# Side-chain replacements in a minibinder for a Campylobacter protein

The target is an ABC transporter substrate-binding protein from Campylobacter.

Target sequence: KSYEAAGGGTYFDYEIKLSGGANAANFGGFRILNKEEILAQNPDVILFSNFDELTPQDFFNDKILKNVKAVKQKAVYKMPLGGDMWEPPTGESHLGWAWFSVLFSGQAHINLKDEMKKSYKLLYDYDLSGDEIAQILRFDLNGESKFYELFR

Starting binder: MEIKEGMTRKELIEEIKNSDDFKNWIKEIKDHARSKSKGKKDAGFVNIPDEVIEELAEFFLRFRGLD

Folding the sequences together gives this model.
Amino acid sequence: KSYEAAGGGTYFDYEIKLSGGANAANFGGFRILNKEEILAQNPDVILFSNFDELTPQDFFNDKILKNVKAVKQKAVYKMPLGGDMWEPPTGESHLGWAWFSVLFSGQAHINLKDEMKKSYKLLYDYDLSGDEIAQILRFDLNGESKFYELFR
Amino acid sequence: MEIKEGMTRKELIEEIKNSDDFKNWIKEIKDHARSKSKGKKDAGFVNIPDEVIEELAEFFLRFRGLD
């Protein structure tokens, strides 16, 4: 199974660094990795896009990937999906920064739910509900992942 | 961005808006919107309203812990 990863110089790499993280990828641009390459990178956190059919459970149950540090610690997350994506530079992608920052630090130093409500009211004239926030944050997939209780 | 002791919130917001990081972020949003719309200026955030710019700067202030 192949896994596409964003390396140095990408907007996603910028977002990770701005949020207090470091990109484990040791290459520039985009690259497809196999499971053994992911294990060799041994990241502390794994994030995967909404275009991917993968789930955190797929990682937890994988005989090779379960040995990756992020998987052992359950720091595996499907990217949120709101009115637009949070990975590319969309009008709501800054919410991804708040999301990353909490997950990287384990500290709820910024109120993600409040930021989501502010952004959606301003951008879309829409009053987000608690259930909608949970859907956007993919609690259905991420709910057992490390630190996700900080978003309740 | 130049952060000096004693700056007001309003002064901090102006420094953020003039910073290279913020300007690049705004440019990336516009560039992405243009690629989705194939150049149509009213698709997404090709023309970002001033009130949205201001809120993004306010977010940046909170996110960086500068308030």

All structures and binding outcomes here are computed predictions, not measurements.

## Trial 1

In the binder's third helix, R62 forms a salt bridge with target E115, and F63 rests against target L18, S19, W97, A98, S101 and I110. Do R62K and F63W together raise affinity, lower it or leave it unchanged?

Predicted affinity falls sharply, and no reliable bound arrangement emerges. Lysine keeps the charge but has less reach, while tryptophan may overfill the site. Either could be responsible.

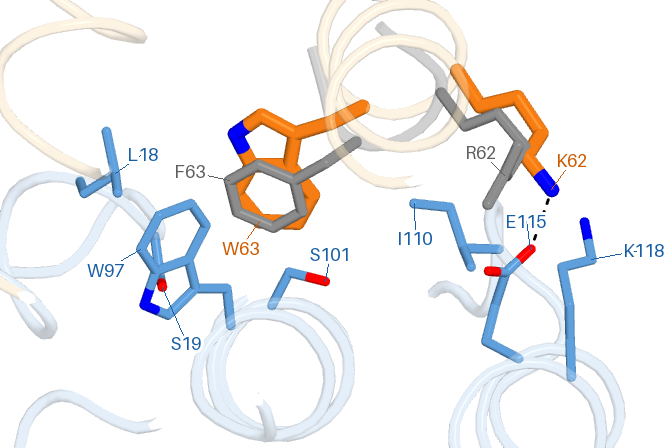
R62K and F63W near target W97, I110 and E115, with old side chains gray, new ones orange and target residues blue. Only one of the repeated predictions is pictured each time, with dashes for its possible hydrogen bonds; the text goes by what most predictions agree on, which may be fewer bonds.

## Trial 2

Binder E5 lies in a loop and makes no lasting target contact. Would E5P outcompete the starting design?

Probably not; the predictions are evenly matched. Proline also stays clear of the target, and the loop apparently tolerates its rigidity.

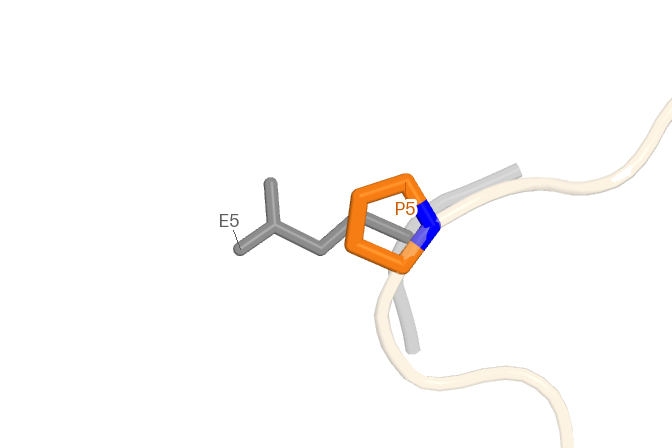
E5P, with no target residue close enough to draw.

## Trial 3

In binder helix 3, L56 touches target H94, while F59 meets target H94, W97, A98, I110 and E115. Does pairing L56I with F59L help or hurt?

It hurts predicted binding badly, leaving the binder's placement uncertain. Leucine lacks phenylalanine's broad face, and isoleucine branches close to the backbone, so either may spoil the fit.

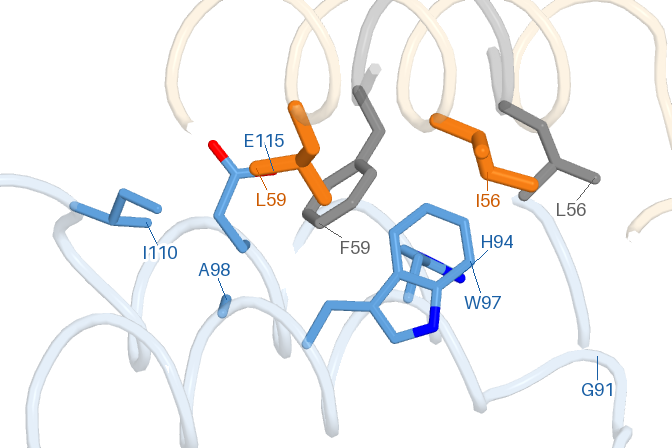
L56I and F59L beside target H94, W97 and A98.

## Trial 4

Binder F63 occupies the largely nonpolar patch around target W97, A98 and I110. Is F63V alone a gain, a loss or a wash?

A clear predicted loss, with no dependable model of the complex. Valine is probably too short to cover this patch. Together with trial 1, this suggests that being hydrophobic is not enough here.

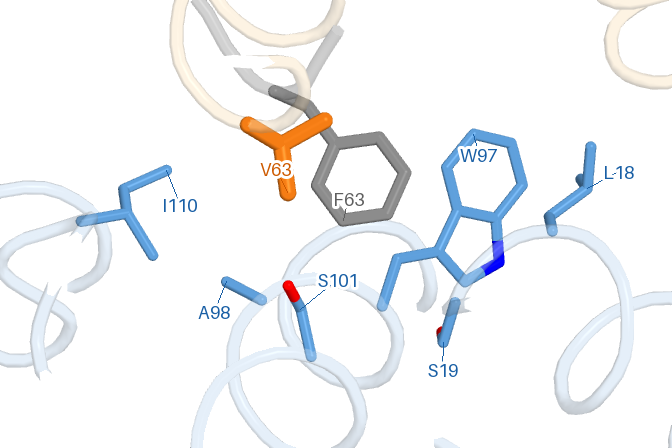
F63V facing target L18, W97, A98 and I110.

## Trial 5

D21, in binder helix 2, only grazes target Y14, whereas binder F59 sits against target H94 and W97. With D21N and F59L, is binding better, worse or the same?

Much worse, the prediction says, and the binder finds no convincing position. F59L is the likelier cause, being shared with trial 3, though it is never tested alone.

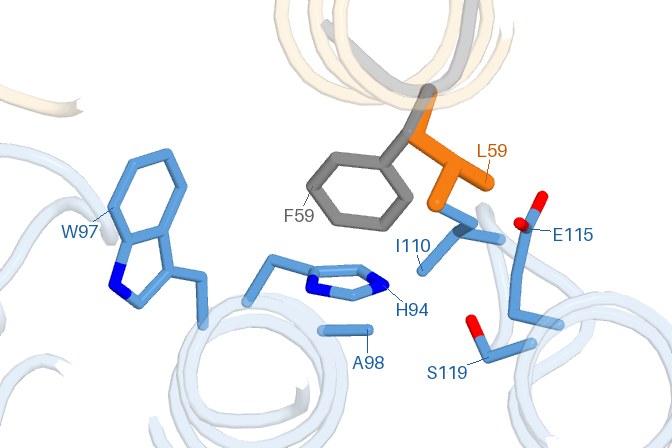
F59L near target H94, W97 and I110, with the variant laid onto the earlier design's pose.

## Trial 6

Binder L56 touches only target H94. Does L56Y make a stronger binder?

Yes, it is predicted to be stronger, and it becomes the best design so far. Tyrosine keeps the H94 contact, leans against target G91 and hydrogen-bonds to that residue's backbone. Glycine leaves its backbone accessible, which likely suits a long ring tipped with a hydroxyl.

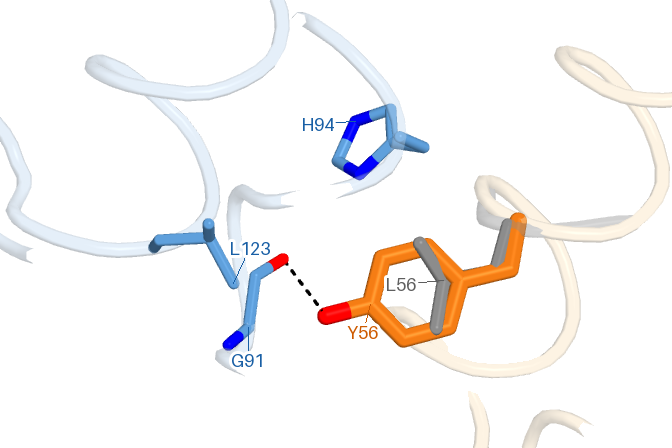
L56Y beside target G91, H94 and L123.

## Trial 7

In binder helix 2, E28 lies against target Y11 and P89, and I29 against P89. Building on L56Y, would you class E28D with I29A as enhancing, reducing or neutral for affinity?

Strongly reducing, by prediction. Binder D28 keeps P89 but loses Y11, and A29 meets target T90 instead of P89. Binder W25 gains contact with target S93 and a hydrogen bond to the T90 backbone, while binder V52 loses target L123. Shortening both side chains may shift the binder into a poorer fit.

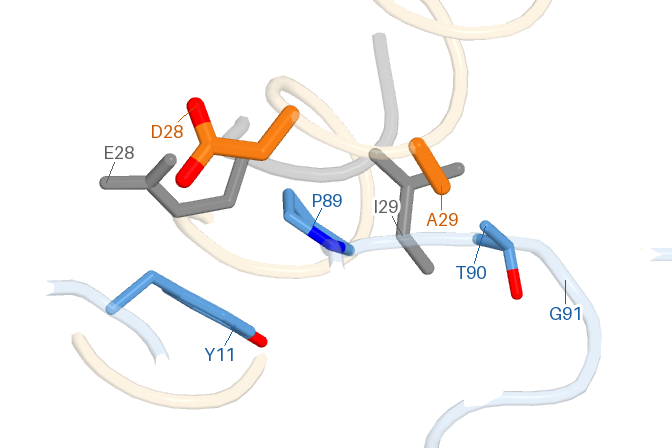
E28D and I29A near target Y11, P89 and T90.

## Trial 8

Further along binder helix 2, H32 covers the target loop at P88, P89 and T90, and K36 forms a salt bridge with target D84. Would H32F with K36R outcompete the best design so far?

Yes, plausibly: predicted binding improves, and both replacements are kept. The partners are unchanged, so the contacts do not explain the gain. Phenylalanine may suit the nonpolar proline rings, or arginine may pair better with aspartate.

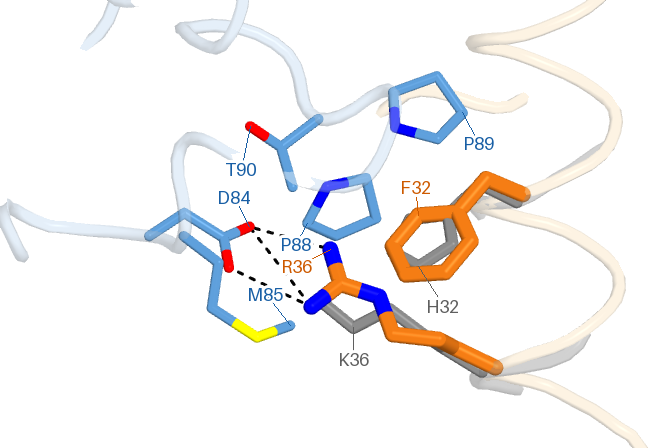
H32F and K36R beside target D84, P88, P89 and T90.

## Trial 9

Binder R36 now bridges to target D84, and binder F59 still meets the patch around target H94 and W97. Do R36Y and F59Y help or hurt?

They hurt greatly in the prediction, which yields no trustworthy complex. Tyrosine at 36 cannot form a salt bridge, and at 59 it may push a hydroxyl into a snug site. Their effects cannot be separated.

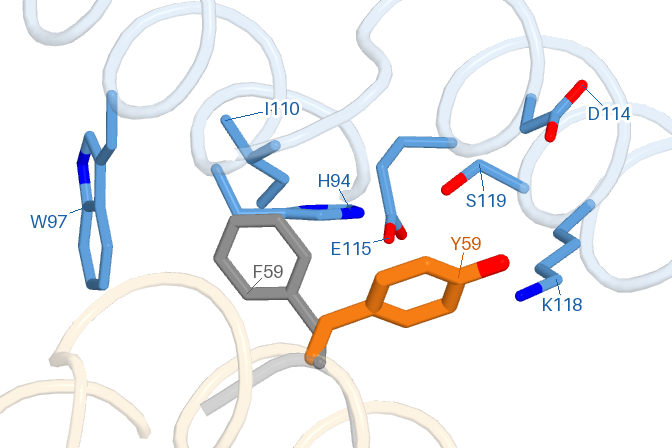
F59Y near target H94, W97 and E115, with the variant laid onto the earlier design's pose.

## Trial 10

F45, in a binder loop, contacts target G91 and L123, while binder F59 spans the site from target H94 to I110. F45H with F59Q: gain, loss or wash?

A large predicted loss. Binder H45 makes no steady contact. Binder Q59 keeps H94 and hydrogen-bonds to target E115, but gives up W97, A98 and I110. Among other shifts, binder E55 gains a salt bridge to target K118, and binder W25 loses H94. The new polar contacts apparently cannot repay the lost nonpolar packing.

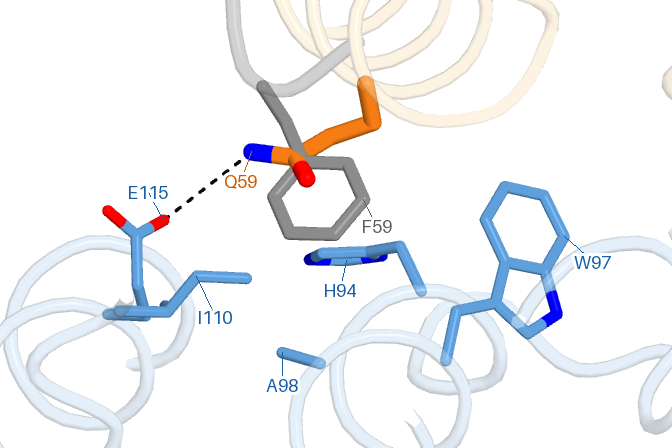
F59Q among target H94, W97, A98, I110 and E115.

## Trial 11

Binder F59 presents its ring to target H94, W97 and A98 from within a helix. Is F59P alone better, worse or the same?

Far worse by prediction, with no credible binding geometry. Proline removes the ring and a backbone hydrogen-bond donor, so both the packing and the helix may suffer.

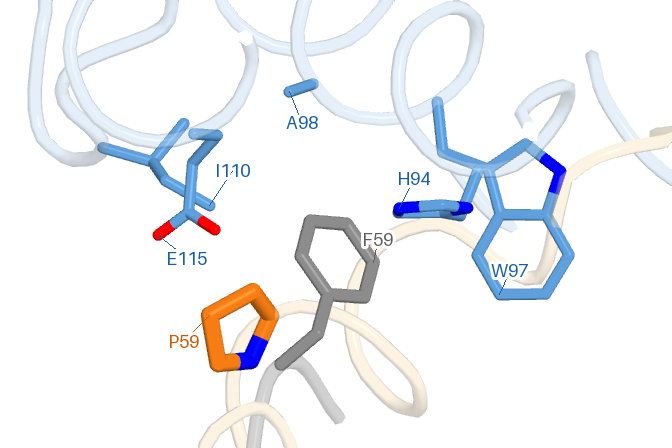
F59P near target H94, W97 and A98, with the variant laid onto the earlier design's pose.

## Trial 12

Binder F59 and R62 both reach target E115, by packing and by a salt bridge respectively. Does F59M with R62T give a stronger binder?

No, it is predicted to be much weaker, and its placement is unresolved. Flexible methionine may be a poor stand-in for a flat ring, and threonine forfeits the charge pairing.

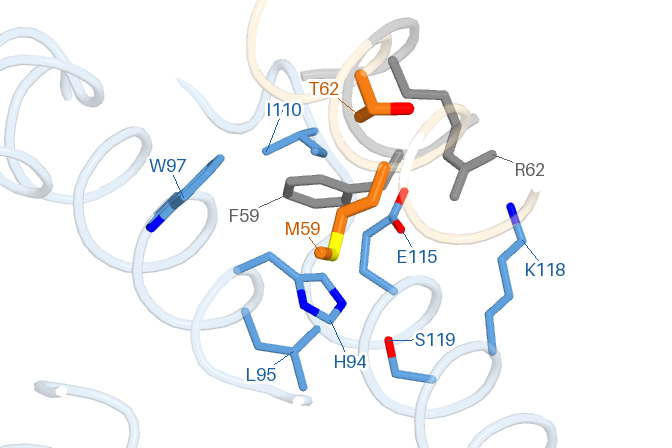
F59M and R62T near target W97, E115 and K118, with the variant laid onto the earlier design's pose.

## Trial 13

Binder E28 lies against target Y11 and P89. Is E28M enhancing, reducing or neutral for affinity?

Neutral in the prediction, so it is not adopted. Methionine touches the same residues. Given that trial 7's shorter aspartate loses Y11, reach may matter more than charge here.

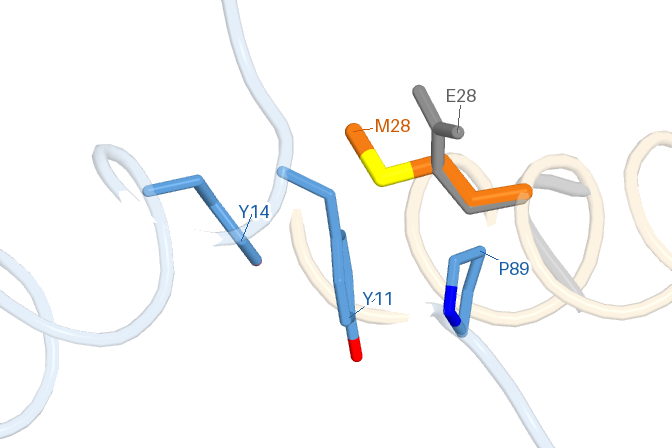
E28M beside target Y11, Y14 and P89.

## Trial 14

In binder helix 3, E55 touches target L122 and sits near the like-charged target E115, while F60 rests on target W97. Would E55H with F60W outcompete the best design so far?

Yes, it is expected to, and both replacements carry forward. Binder H55 nestles against target K118, S119 and L122, hydrogen-bonding to S119. Binder W60 keeps W97, and binder R62 now also packs against E115. Relieved repulsion, the new hydrogen bond and a broader ring could each contribute.

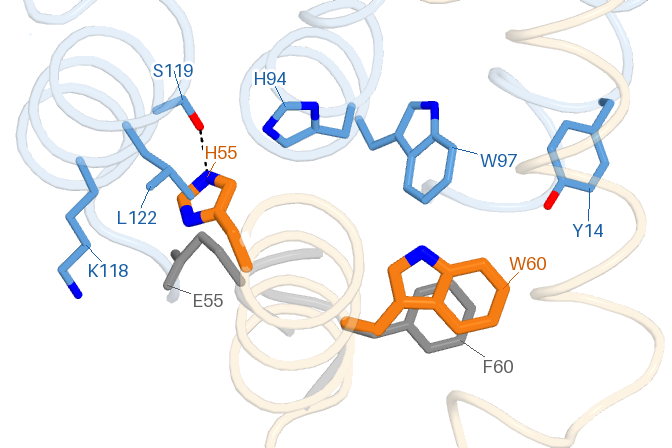
E55H and F60W near target W97, K118, S119 and L122.

## Trial 15

Binder F45 contacts target G91 and L123, whereas E54, in binder helix 3, has no steady partner. Do F45M and E54Q help or hurt?

Neither, by prediction, and they are set aside. Binder M45 keeps G91 but loses L123, and Q54 remains unengaged. The contact between position 45 and L123 seems dispensable.

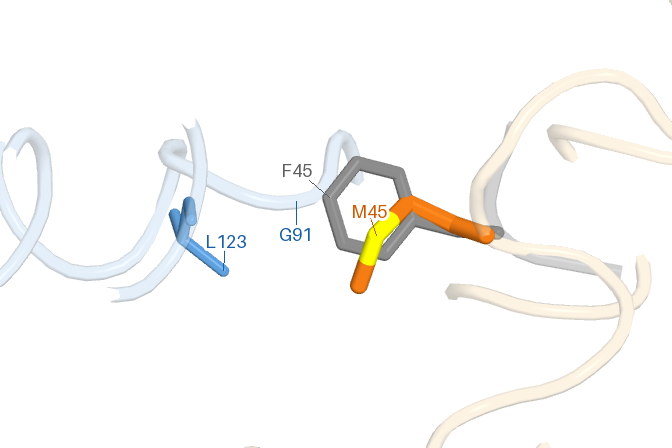
F45M beside target G91 and L123.

## Trial 16

Binder I29 touches target P89, and binder E51, in helix 3, just brushes target L122. Is I29L with E51M a gain, a loss or a wash?

A predicted wash, so neither is kept. Binder L29 adds target T90, M51 still only skims L122, and binder F45 loses target L123. These small changes may cancel or simply matter little.

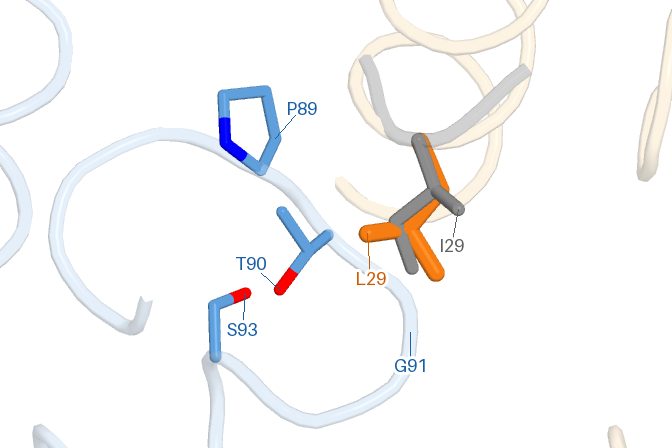
I29L near target P89, T90, G91 and S93.

## What this target wants from a binder

The best design overall comes from trial 14 and carries H32F, K36R, E55H, L56Y and F60W. Its interface is confidently modelled, and its predicted binding is far better than at the start.

Final binder: MEIKEGMTRKELIEEIKNSDDFKNWIKEIKDFARSRSKGKKDAGFVNIPDEVIEHYAEFWLRFRGLD

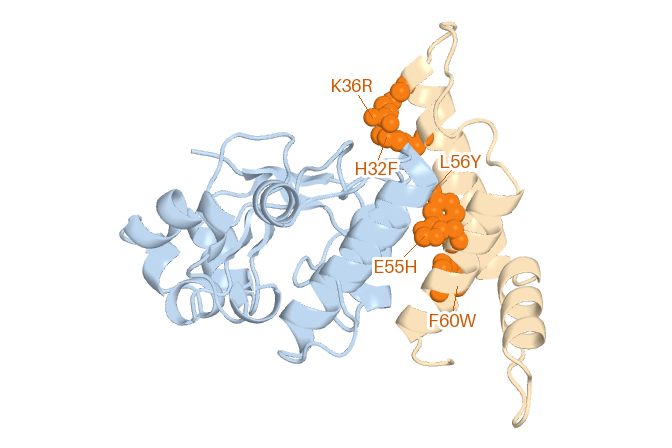
The final complex, with the target pale blue, the binder pale orange and side chains that differ from the start as orange spheres.

The predictions favor aromatic side chains over the target helix bearing H94, W97 and A98, supplied by binder W25, F59, W60 and F63. Phenylalanine looks the safest choice at 59 and 63. Every variant altering either fares worse, although most also carry another replacement. Tyrosine at binder position 56, reaching the target's G91 backbone, is the only gain traceable to a single replacement.

Around that core, the favored design places binder F32 on target P88 to T90, pairs binder R36 and R62 with target D84 and E115, and sets binder H55 beside target S119 in place of an acid near E115. Binder positions 28, 29 and 45 accept the similarly sized nonpolar replacements tried, without predicted gain.

The predictions argue against shrinking the core rings, trading them for polar side chains, putting proline at 59, or shortening 28 and 29 together.